The target was a type II toxin-antitoxin system HigB family toxin from Archaea, possibly a single domain of it.

Target sequence: MEYSLEFDEGWDHYFKKLDKSMKGRVWKKILQLKGNIPSRHLKKGLDFYVSEIGQYRLCYKIDGKKMAKTIYFVGTHKEYEKWLGI

Starting nanobody (VHH) binder, numbered sequentially along the chain: QVQLQESGGGLVQAGGSLRLSCAASGRTSGIAIMGWFRQAPGKEREFVAAILSIQNYIKYVDSVKGRFTISRDNSKNTVYLEMNSLKPEDTAVYYCGASRKKTVELDREEVYEYWGQGTQVTVSS

Folding the sequences together gives this model.
Amino acid sequence: MEYSLEFDEGWDHYFKKLDKSMKGRVWKKILQLKGNIPSRHLKKGLDFYVSEIGQYRLCYKIDGKKMAKTIYFVGTHKEYEKWLGI
Amino acid sequence: QVQLQESGGGLVQAGGSLRLSCAASGRTSGIAIMGWFRQAPGKEREFVAAILSIQNYIKYVDSVKGRFTISRDNSKNTVYLEMNSLKPEDTAVYYCGASRKKTVELDREEVYEYWGQGTQVTVSS
């Protein structure tokens, strides 16, 4: 049983900024999200999950009823803190 | 409104090659997915190949892997299907589809919001 993968309206902005090597690494990680993998939930009151890719953070939501994950953000740790407003 | 126009179909002998093109016009801003489906007489339309453009993620149906190549010209809102080593079972009307939906479910017909009129590909023995 696999999750469908969807992307937030703003996703392209963050992905386009990555260099070619990092685009490949991020995309590989994204496709792994189709599976039922261990996911780390954010603790700051937002219903986001995060995966780490070196210095980068990939943020997404999980809708278990729809069997869907929606990817919202990718960026460096500093960009991630700014995106969260912390 | 988005309009899709296929071209490049025709009659070819088995083992031959064809290159299909699909040009998008109108309000093409935001088109994320372009792809190809095909329908043989008396059969349901089936997925062939598609590309999710920003991520350059490509999916093919198993029966065409290694023989067909999909590509997209970023400057022209045009998708191509290069078909090599054609077989009689590739005979079908080929339809171009497009969508603004951002998903990796490229092989699902319900994802596609716009469709072309189709172009006939006939592969003779």
């Amino acid at each position: 049983m696999e999750y469908s993968l969807e992307f937030d309206e703003g996703w392209d902005h963050y992905f386009k900024k990555l260099d070619k090597s990092m685009k490949g690494r991020v995309w590989k990680k994204i496709l792994q999200l189709k599976g039922n993998i261990p996911s780390r939930h954010l603790k700051k009151g937002l219903d986001f999950y995060v995966s780490e890719i070196g210095q980068y953070r990939l943020c997404y939501k999980i809708d278990g009823k729809k069997m869907a994950k929606t990817i919202y953000f990718v960026g460096t740790h500093k960009e991630y803190e700014k995106w969260l407003g912390i | 409104q988005v309009q899709l126009q296929e071209s490049g179909g025709g009659l070819v002998q088995a083992g031959g090659s064809l290159r299909l093109s699909c040009a998008a016009s109108g309000r093409t801003s935001g088109i994320a997915i372009m792809g190809w489906f095909r329908q043989a007489p008396g059969k349901e339309r089936e997925f062939v190949a598609a590309i999710l453009s920003i991520q350059n993620y490509i999916k093919y149906v198993d029966s065409v892997k290694g023989r067909f190549t999909i590509s997209r010209d970023n400057s022209k809102n045009t998708v191509y299907l290069e078909m090599n080593s054609l077989k009689p079972e590739d005979t079908a009307v080929y339809y171009c589809g497009a969508s603004r939906k951002k998903t990796v479910e490229l092989d699902r017909e319900e994802v596609y919001e716009y469709w072309g009129q189709g172009t006939q590909v006939t592969v003779s023995s």

All structures and binding outcomes described here were computed from models of the complex, and none was measured.

The first variant combined Y57F in the binder's CDR2 with T103G in CDR3, and gave a large predicted loss against the starting design, which remained the baseline. Y57 had packed on target W27 and L31, and T103 had hydrogen-bonded to the backbone of target L5. The variant could not be docked with confidence. Glycine may have loosened CDR3, but its effect was not separable from removal of the tyrosine hydroxyl.

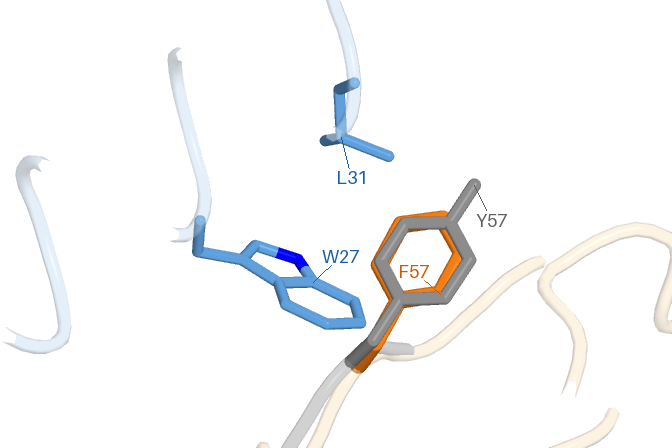
Y57F beside target W27 and L31, with the old side chain in gray, the new one in orange and target residues in blue. Only one of the repeated predictions is pictured each time, with dashes for its possible hydrogen bonds; the discussion ignores those that don't recur across predictions.

L52H with Y57H, both in CDR2, scored far below the baseline. Binder L52 and Y57 had both rested on target W27, and with histidines in their place no reliable binding mode emerged. The polar imidazole rings were probably poor partners for this hydrophobic stretch of helix.

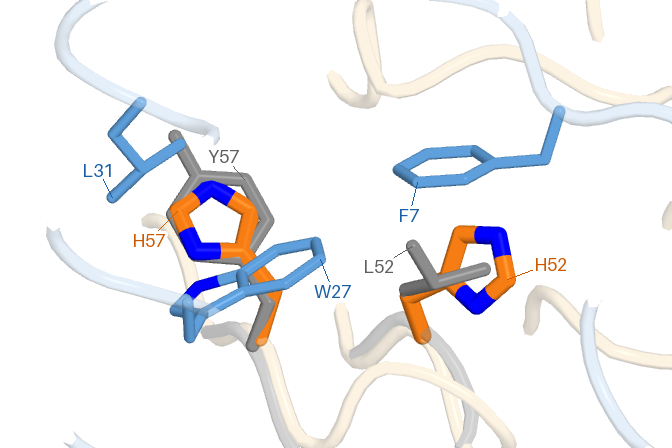
L52H and Y57H laid onto the earlier design's pose, near target F7, W27 and L31.

Pairing I54F in CDR2 with V104T in CDR3 produced a predicted gain. Binder I54 had lain against target D12 and K16, whereas F54 packed among the aromatic target residues F7, W11 and W27, a more natural setting for a nonpolar side chain. T104 retained valine's backbone hydrogen bond with target L5 and its packing on L5 and F7, while giving up contact with W27. It also hydrogen-bonded to target K34, and binder E105 gained a salt bridge to the same lysine. Either change could have contributed, and both entered the baseline.

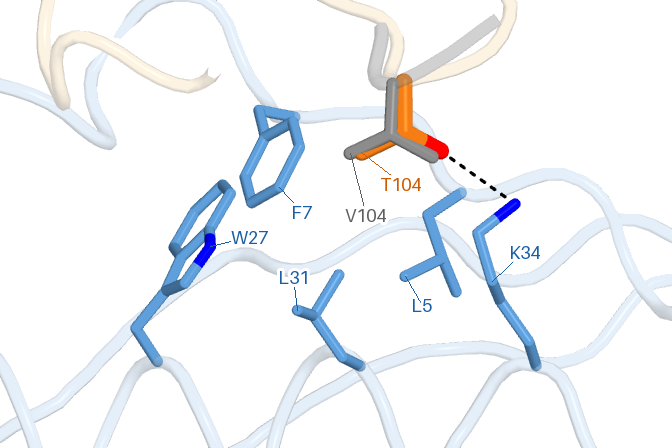
V104T with target L5, F7, W27, L31 and K34.

T104R alone brought a large predicted loss. The compact threonine had fitted against target L5 and F7 while bonding to K34, and the arginine variant had no dependable pose. A long, positively charged side chain would probably be both crowded at this site and repelled by the lysine.

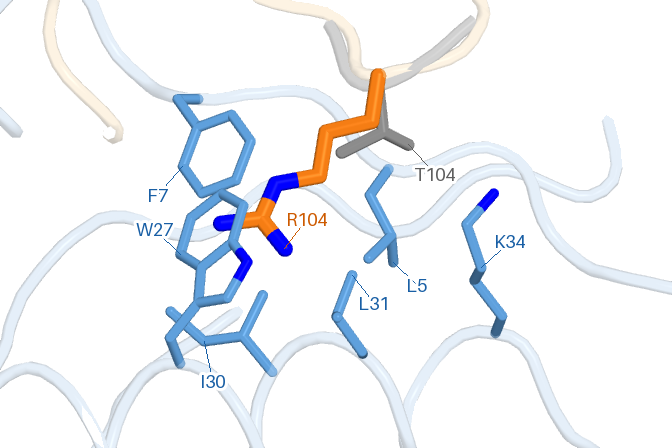
T104R laid onto the earlier design's pose, among target L5, F7, W27, I30, L31 and K34.

A variant carrying T103W and E105S fell far below the baseline in score. Binder T103 had bonded to the target L5 backbone, while E105 had packed on target S4 and paired with K34. The new complex was too uncertain for contacts to be assigned. Tryptophan may have been too bulky beside the target strand, and serine lacked the charge for a salt bridge.

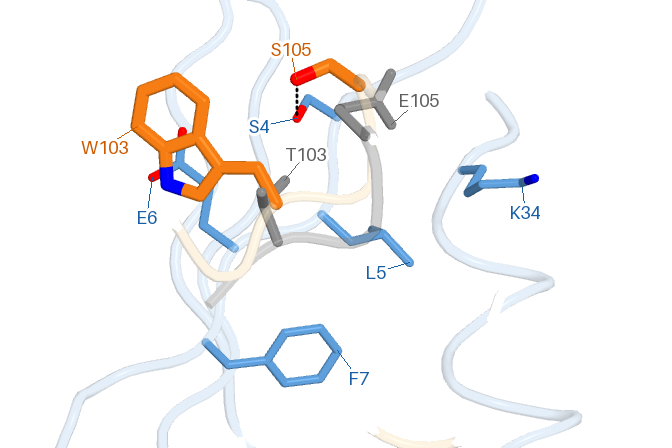
T103W and E105S alongside target S4, L5, E6, F7 and K34.

For F54Y with K102E, the predicted loss was large, and the binder's placement became uncertain. K102 in CDR3 had formed a backbone hydrogen bond with target F7, packed on that residue, bonded to the E9 backbone and made a salt bridge with D12. Reversing its charge plausibly introduced repulsion from this acidic region. The added hydroxyl at binder position 54 might also have been unwelcome among the target's aromatic rings.

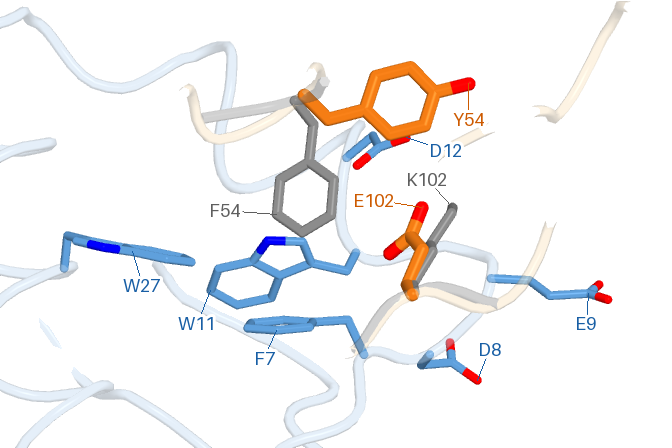
F54Y and K102E laid onto the earlier design's pose, with target F7, D8, E9, W11, D12 and W27.

The single change L52S scored far below the baseline and left no trustworthy pose. Binder L52 had only grazed target W27 in the baseline, so its direct contact did not explain the result. The leucine may have supported the shape of CDR2 or sheltered neighboring hydrophobic contacts from water.

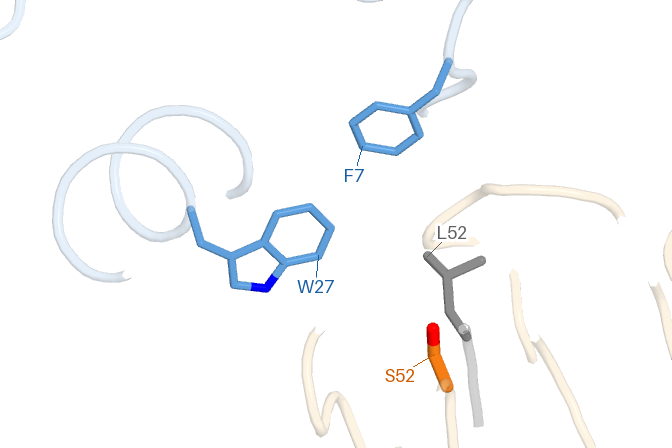
L52S near target F7 and W27.

F54I together with Q55G resulted in a predicted loss. Binder I54 still reached target F7, W11 and W27, but G55 made only marginal contact with target F15 and W27, on which glutamine had packed. In CDR3, both T104 and E105 lost their bonds to target K34. Removing the side chain at position 55 offered one explanation, although the smaller residue at 54 could have contributed.

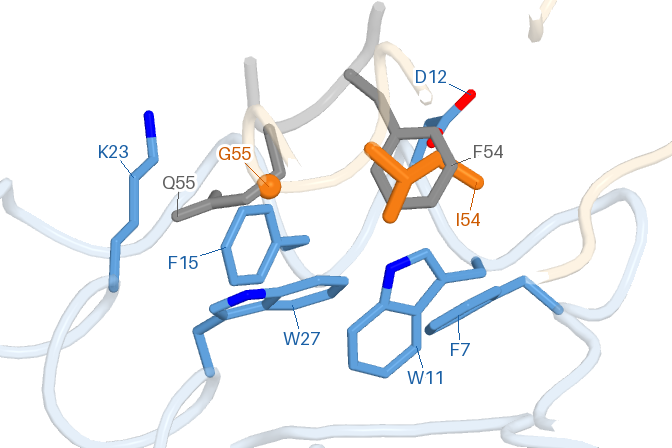
F54I and Q55G with target F7, W11, D12, F15, K23 and W27.

With F54L and E105D, the score was about level with the baseline, and neither change was kept. Binder L54 packed on target F7 and W27 and touched F15 in place of W11. The shorter D105 stayed on target S4 but no longer paired with K34. The hydrogen bonds from binder T104 to target K34 and from binder K102 to the target E9 backbone also disappeared. These polar contacts therefore seemed dispensable here, unless the leucine had compensated for them.

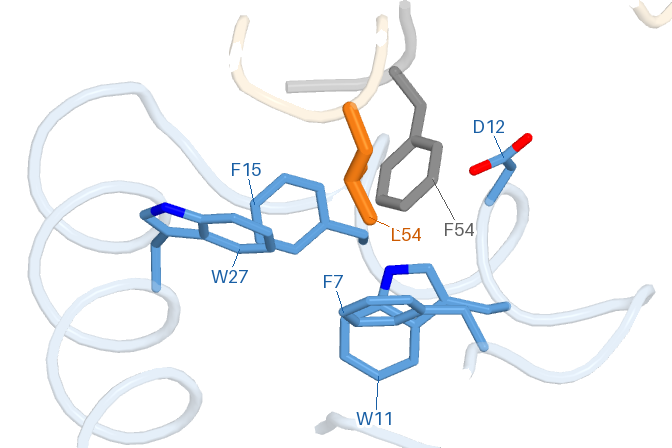
F54L among target F7, W11, D12, F15 and W27.

A large predicted loss followed T103H. Threonine had hydrogen-bonded to the target L5 backbone, and the histidine variant yielded no well-defined complex. Considered with the glycine and tryptophan variants, this suggested that binder position 103 needed threonine's particular combination of small size, β-branching and a hydroxyl group to lie along the target strand.

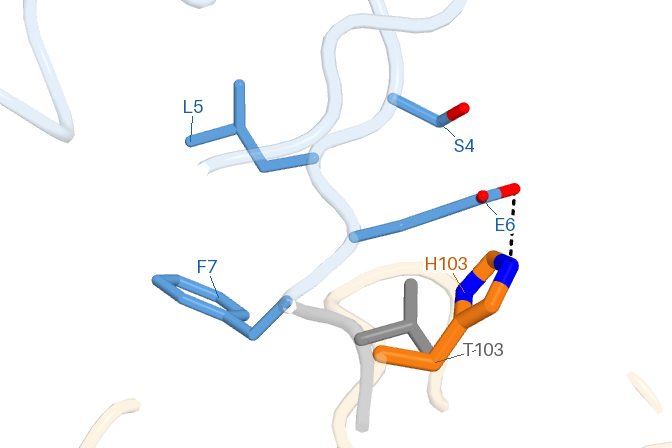
T103H next to target S4, L5, E6 and F7.

Q55Y scored far above the baseline. Like glutamine, the tyrosine packed on target F15 and W27, but it also reached K23, and the neighboring binder F54 gained contact with target F15. A broad aromatic ring probably covered this surface more fully, meeting both the target's rings and the aliphatic part of its lysine. The change was carried into the baseline.

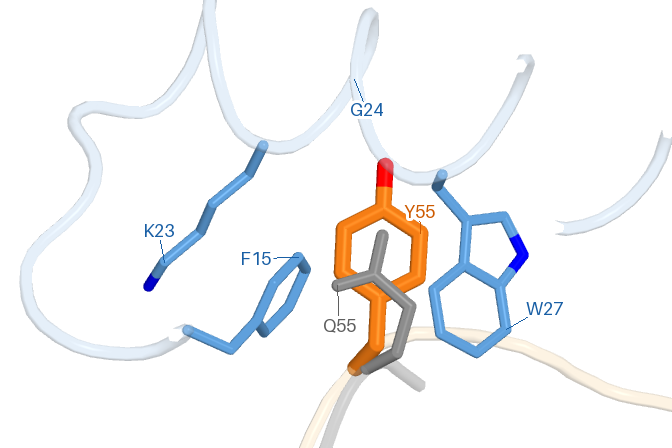
Q55Y with target F15, K23, G24 and W27.

Adding Y57W and K101N gave a predicted gain, and this variant became the baseline. Binder W57 packed on target W27 and L31, just as tyrosine had, while position 101 in CDR3 made no persistent target contact as either lysine or asparagine. The larger indole may have covered the same hydrophobic patch better, but an indirect effect of N101 on the loop could not be excluded.

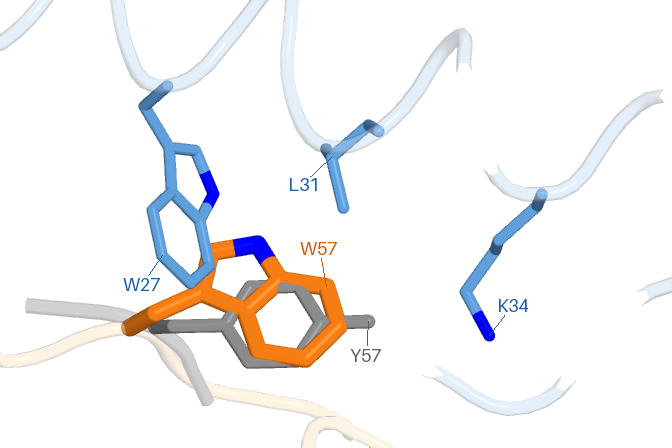
Y57W beside target W27, L31 and K34.

The paired reversions W57Y and T104V scored below the baseline. Binder Y57 still lay on target W27 and L31. V104 preserved the backbone bond with target L5 and the packing on L5, F7 and W27, all of which T104 made in this baseline, but had no hydroxyl to offer target K34. The missing hydrogen bond, the smaller ring at 57, or both could have accounted for the drop.

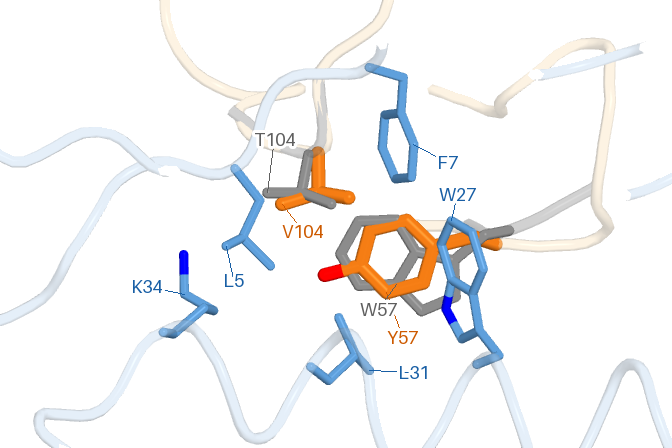
W57Y and T104V with target L5, F7, W27, L31 and K34.

R100K made essentially no difference to predicted binding and was not retained. Neither residue at this CDR3 position engaged the target consistently, and the exchange preserved the positive charge, so there was probably little for it to disturb.

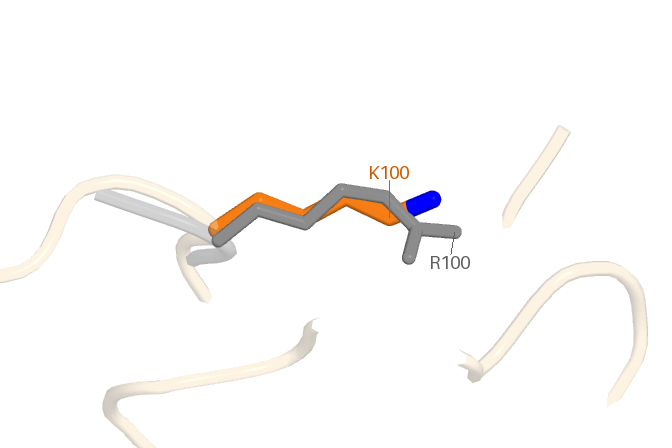
R100K, with no target residue close enough to be drawn.

Introducing T104F and E105Y led to a large predicted loss, with no credible docked arrangement. Binder T104 and E105 had both bonded to target K34, but the level score of the earlier F54L and E105D variant suggested that losing those bonds was not the whole explanation. More likely, the aromatic side chains were too large to let CDR3 lie against the target strand.

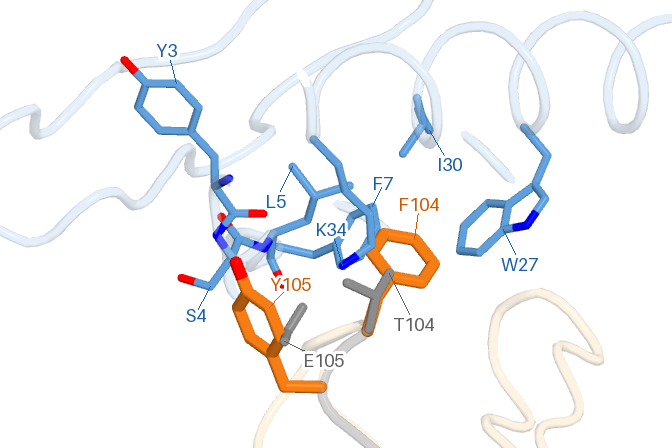
T104F and E105Y laid onto the earlier design's pose, near target Y3, S4, L5, F7, W27, I30 and K34.

On its own, F54D scored far below the baseline. The binder's phenylalanine had nestled among target F7, W11, F15 and W27, and with aspartate the pose could no longer be established. Isoleucine and leucine had both been accommodated here, which pointed to a need for hydrophobicity. A carboxylate would be costly to bury and might also be repelled by nearby target D12.

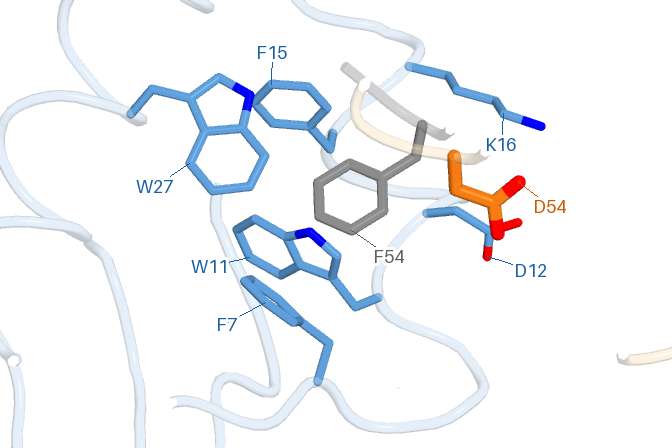
F54D with target F7, W11, D12, F15, K16 and W27.

Y55S combined with T104V produced a large predicted loss, although the binder still adopted a defined pose. S55 touched target F15 and W27 but fell short of K23, and binder F54 exchanged its contact with target F15 for one with D12. V104 again kept its backbone bond and packing without bonding to target K34. The drop exceeded that of the other variant containing T104V, which, with the earlier result for Q55Y alone, implicated removal of the ring at 55 as the main cause.

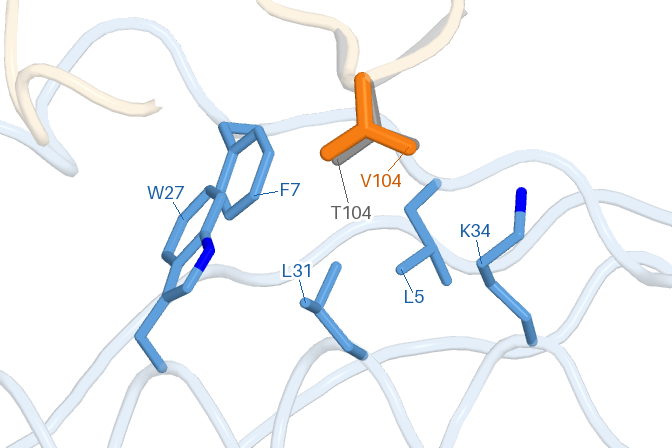
T104V among target L5, F7, W27, L31 and K34.

The best design overall carried I54F, Q55Y, Y57W, K101N and V104T. It scored far above the starting nanobody, and its interface was modeled with confidence.

Final sequence: QVQLQESGGGLVQAGGSLRLSCAASGRTSGIAIMGWFRQAPGKEREFVAAILSFYNWIKYVDSVKGRFTISRDNSKNTVYLEMNSLKPEDTAVYYCGASRNKTTELDREEVYEYWGQGTQVTVSS

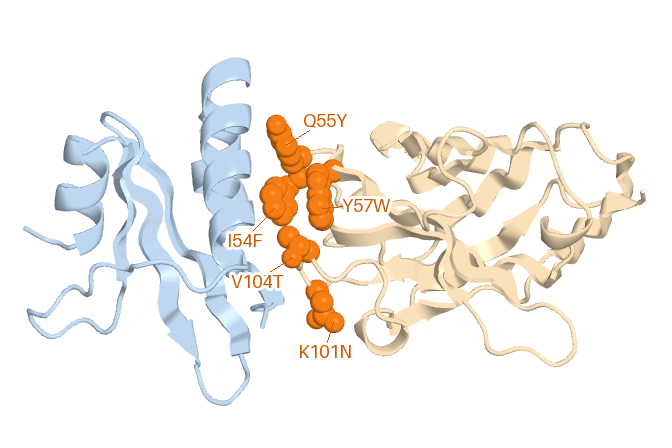
The whole final complex, with the target in pale blue, the binder in pale orange and side chains that differ from the start as orange spheres.

The predictions favored a binder whose CDR2 covered the hydrophobic surface around target W27. Binder position 54 suited a nonpolar side chain, with phenylalanine reaching target F7, W11, F15 and W27 and leucine appearing a workable alternative. Tyrosine at 55, against target F15, K23 and W27, gave the clearest predicted gain from a single change. Tryptophan at 57, on target W27 and L31, was favored, though never tested alone, and leucine was worth keeping at 52 despite its modest contact.

In CDR3, the predictions favored backbone pairing with the target strand at L5 and F7, through binder positions 104 and 102. The preferred side chains were lysine at 102 facing target D12, threonine at 103 bonding to the target L5 backbone, and a compact residue at 104, where threonine could also reach target K34. Glutamate at 105 paired with that lysine, although aspartate was tolerated alongside F54L. The predictions argued against small or polar replacements for L52, an acidic residue at 54, replacement of T103, and arginine at 104. Variants with paired changes also cautioned against very small residues at 55, a negative charge at 102, and aromatic bulk at 104 and 105.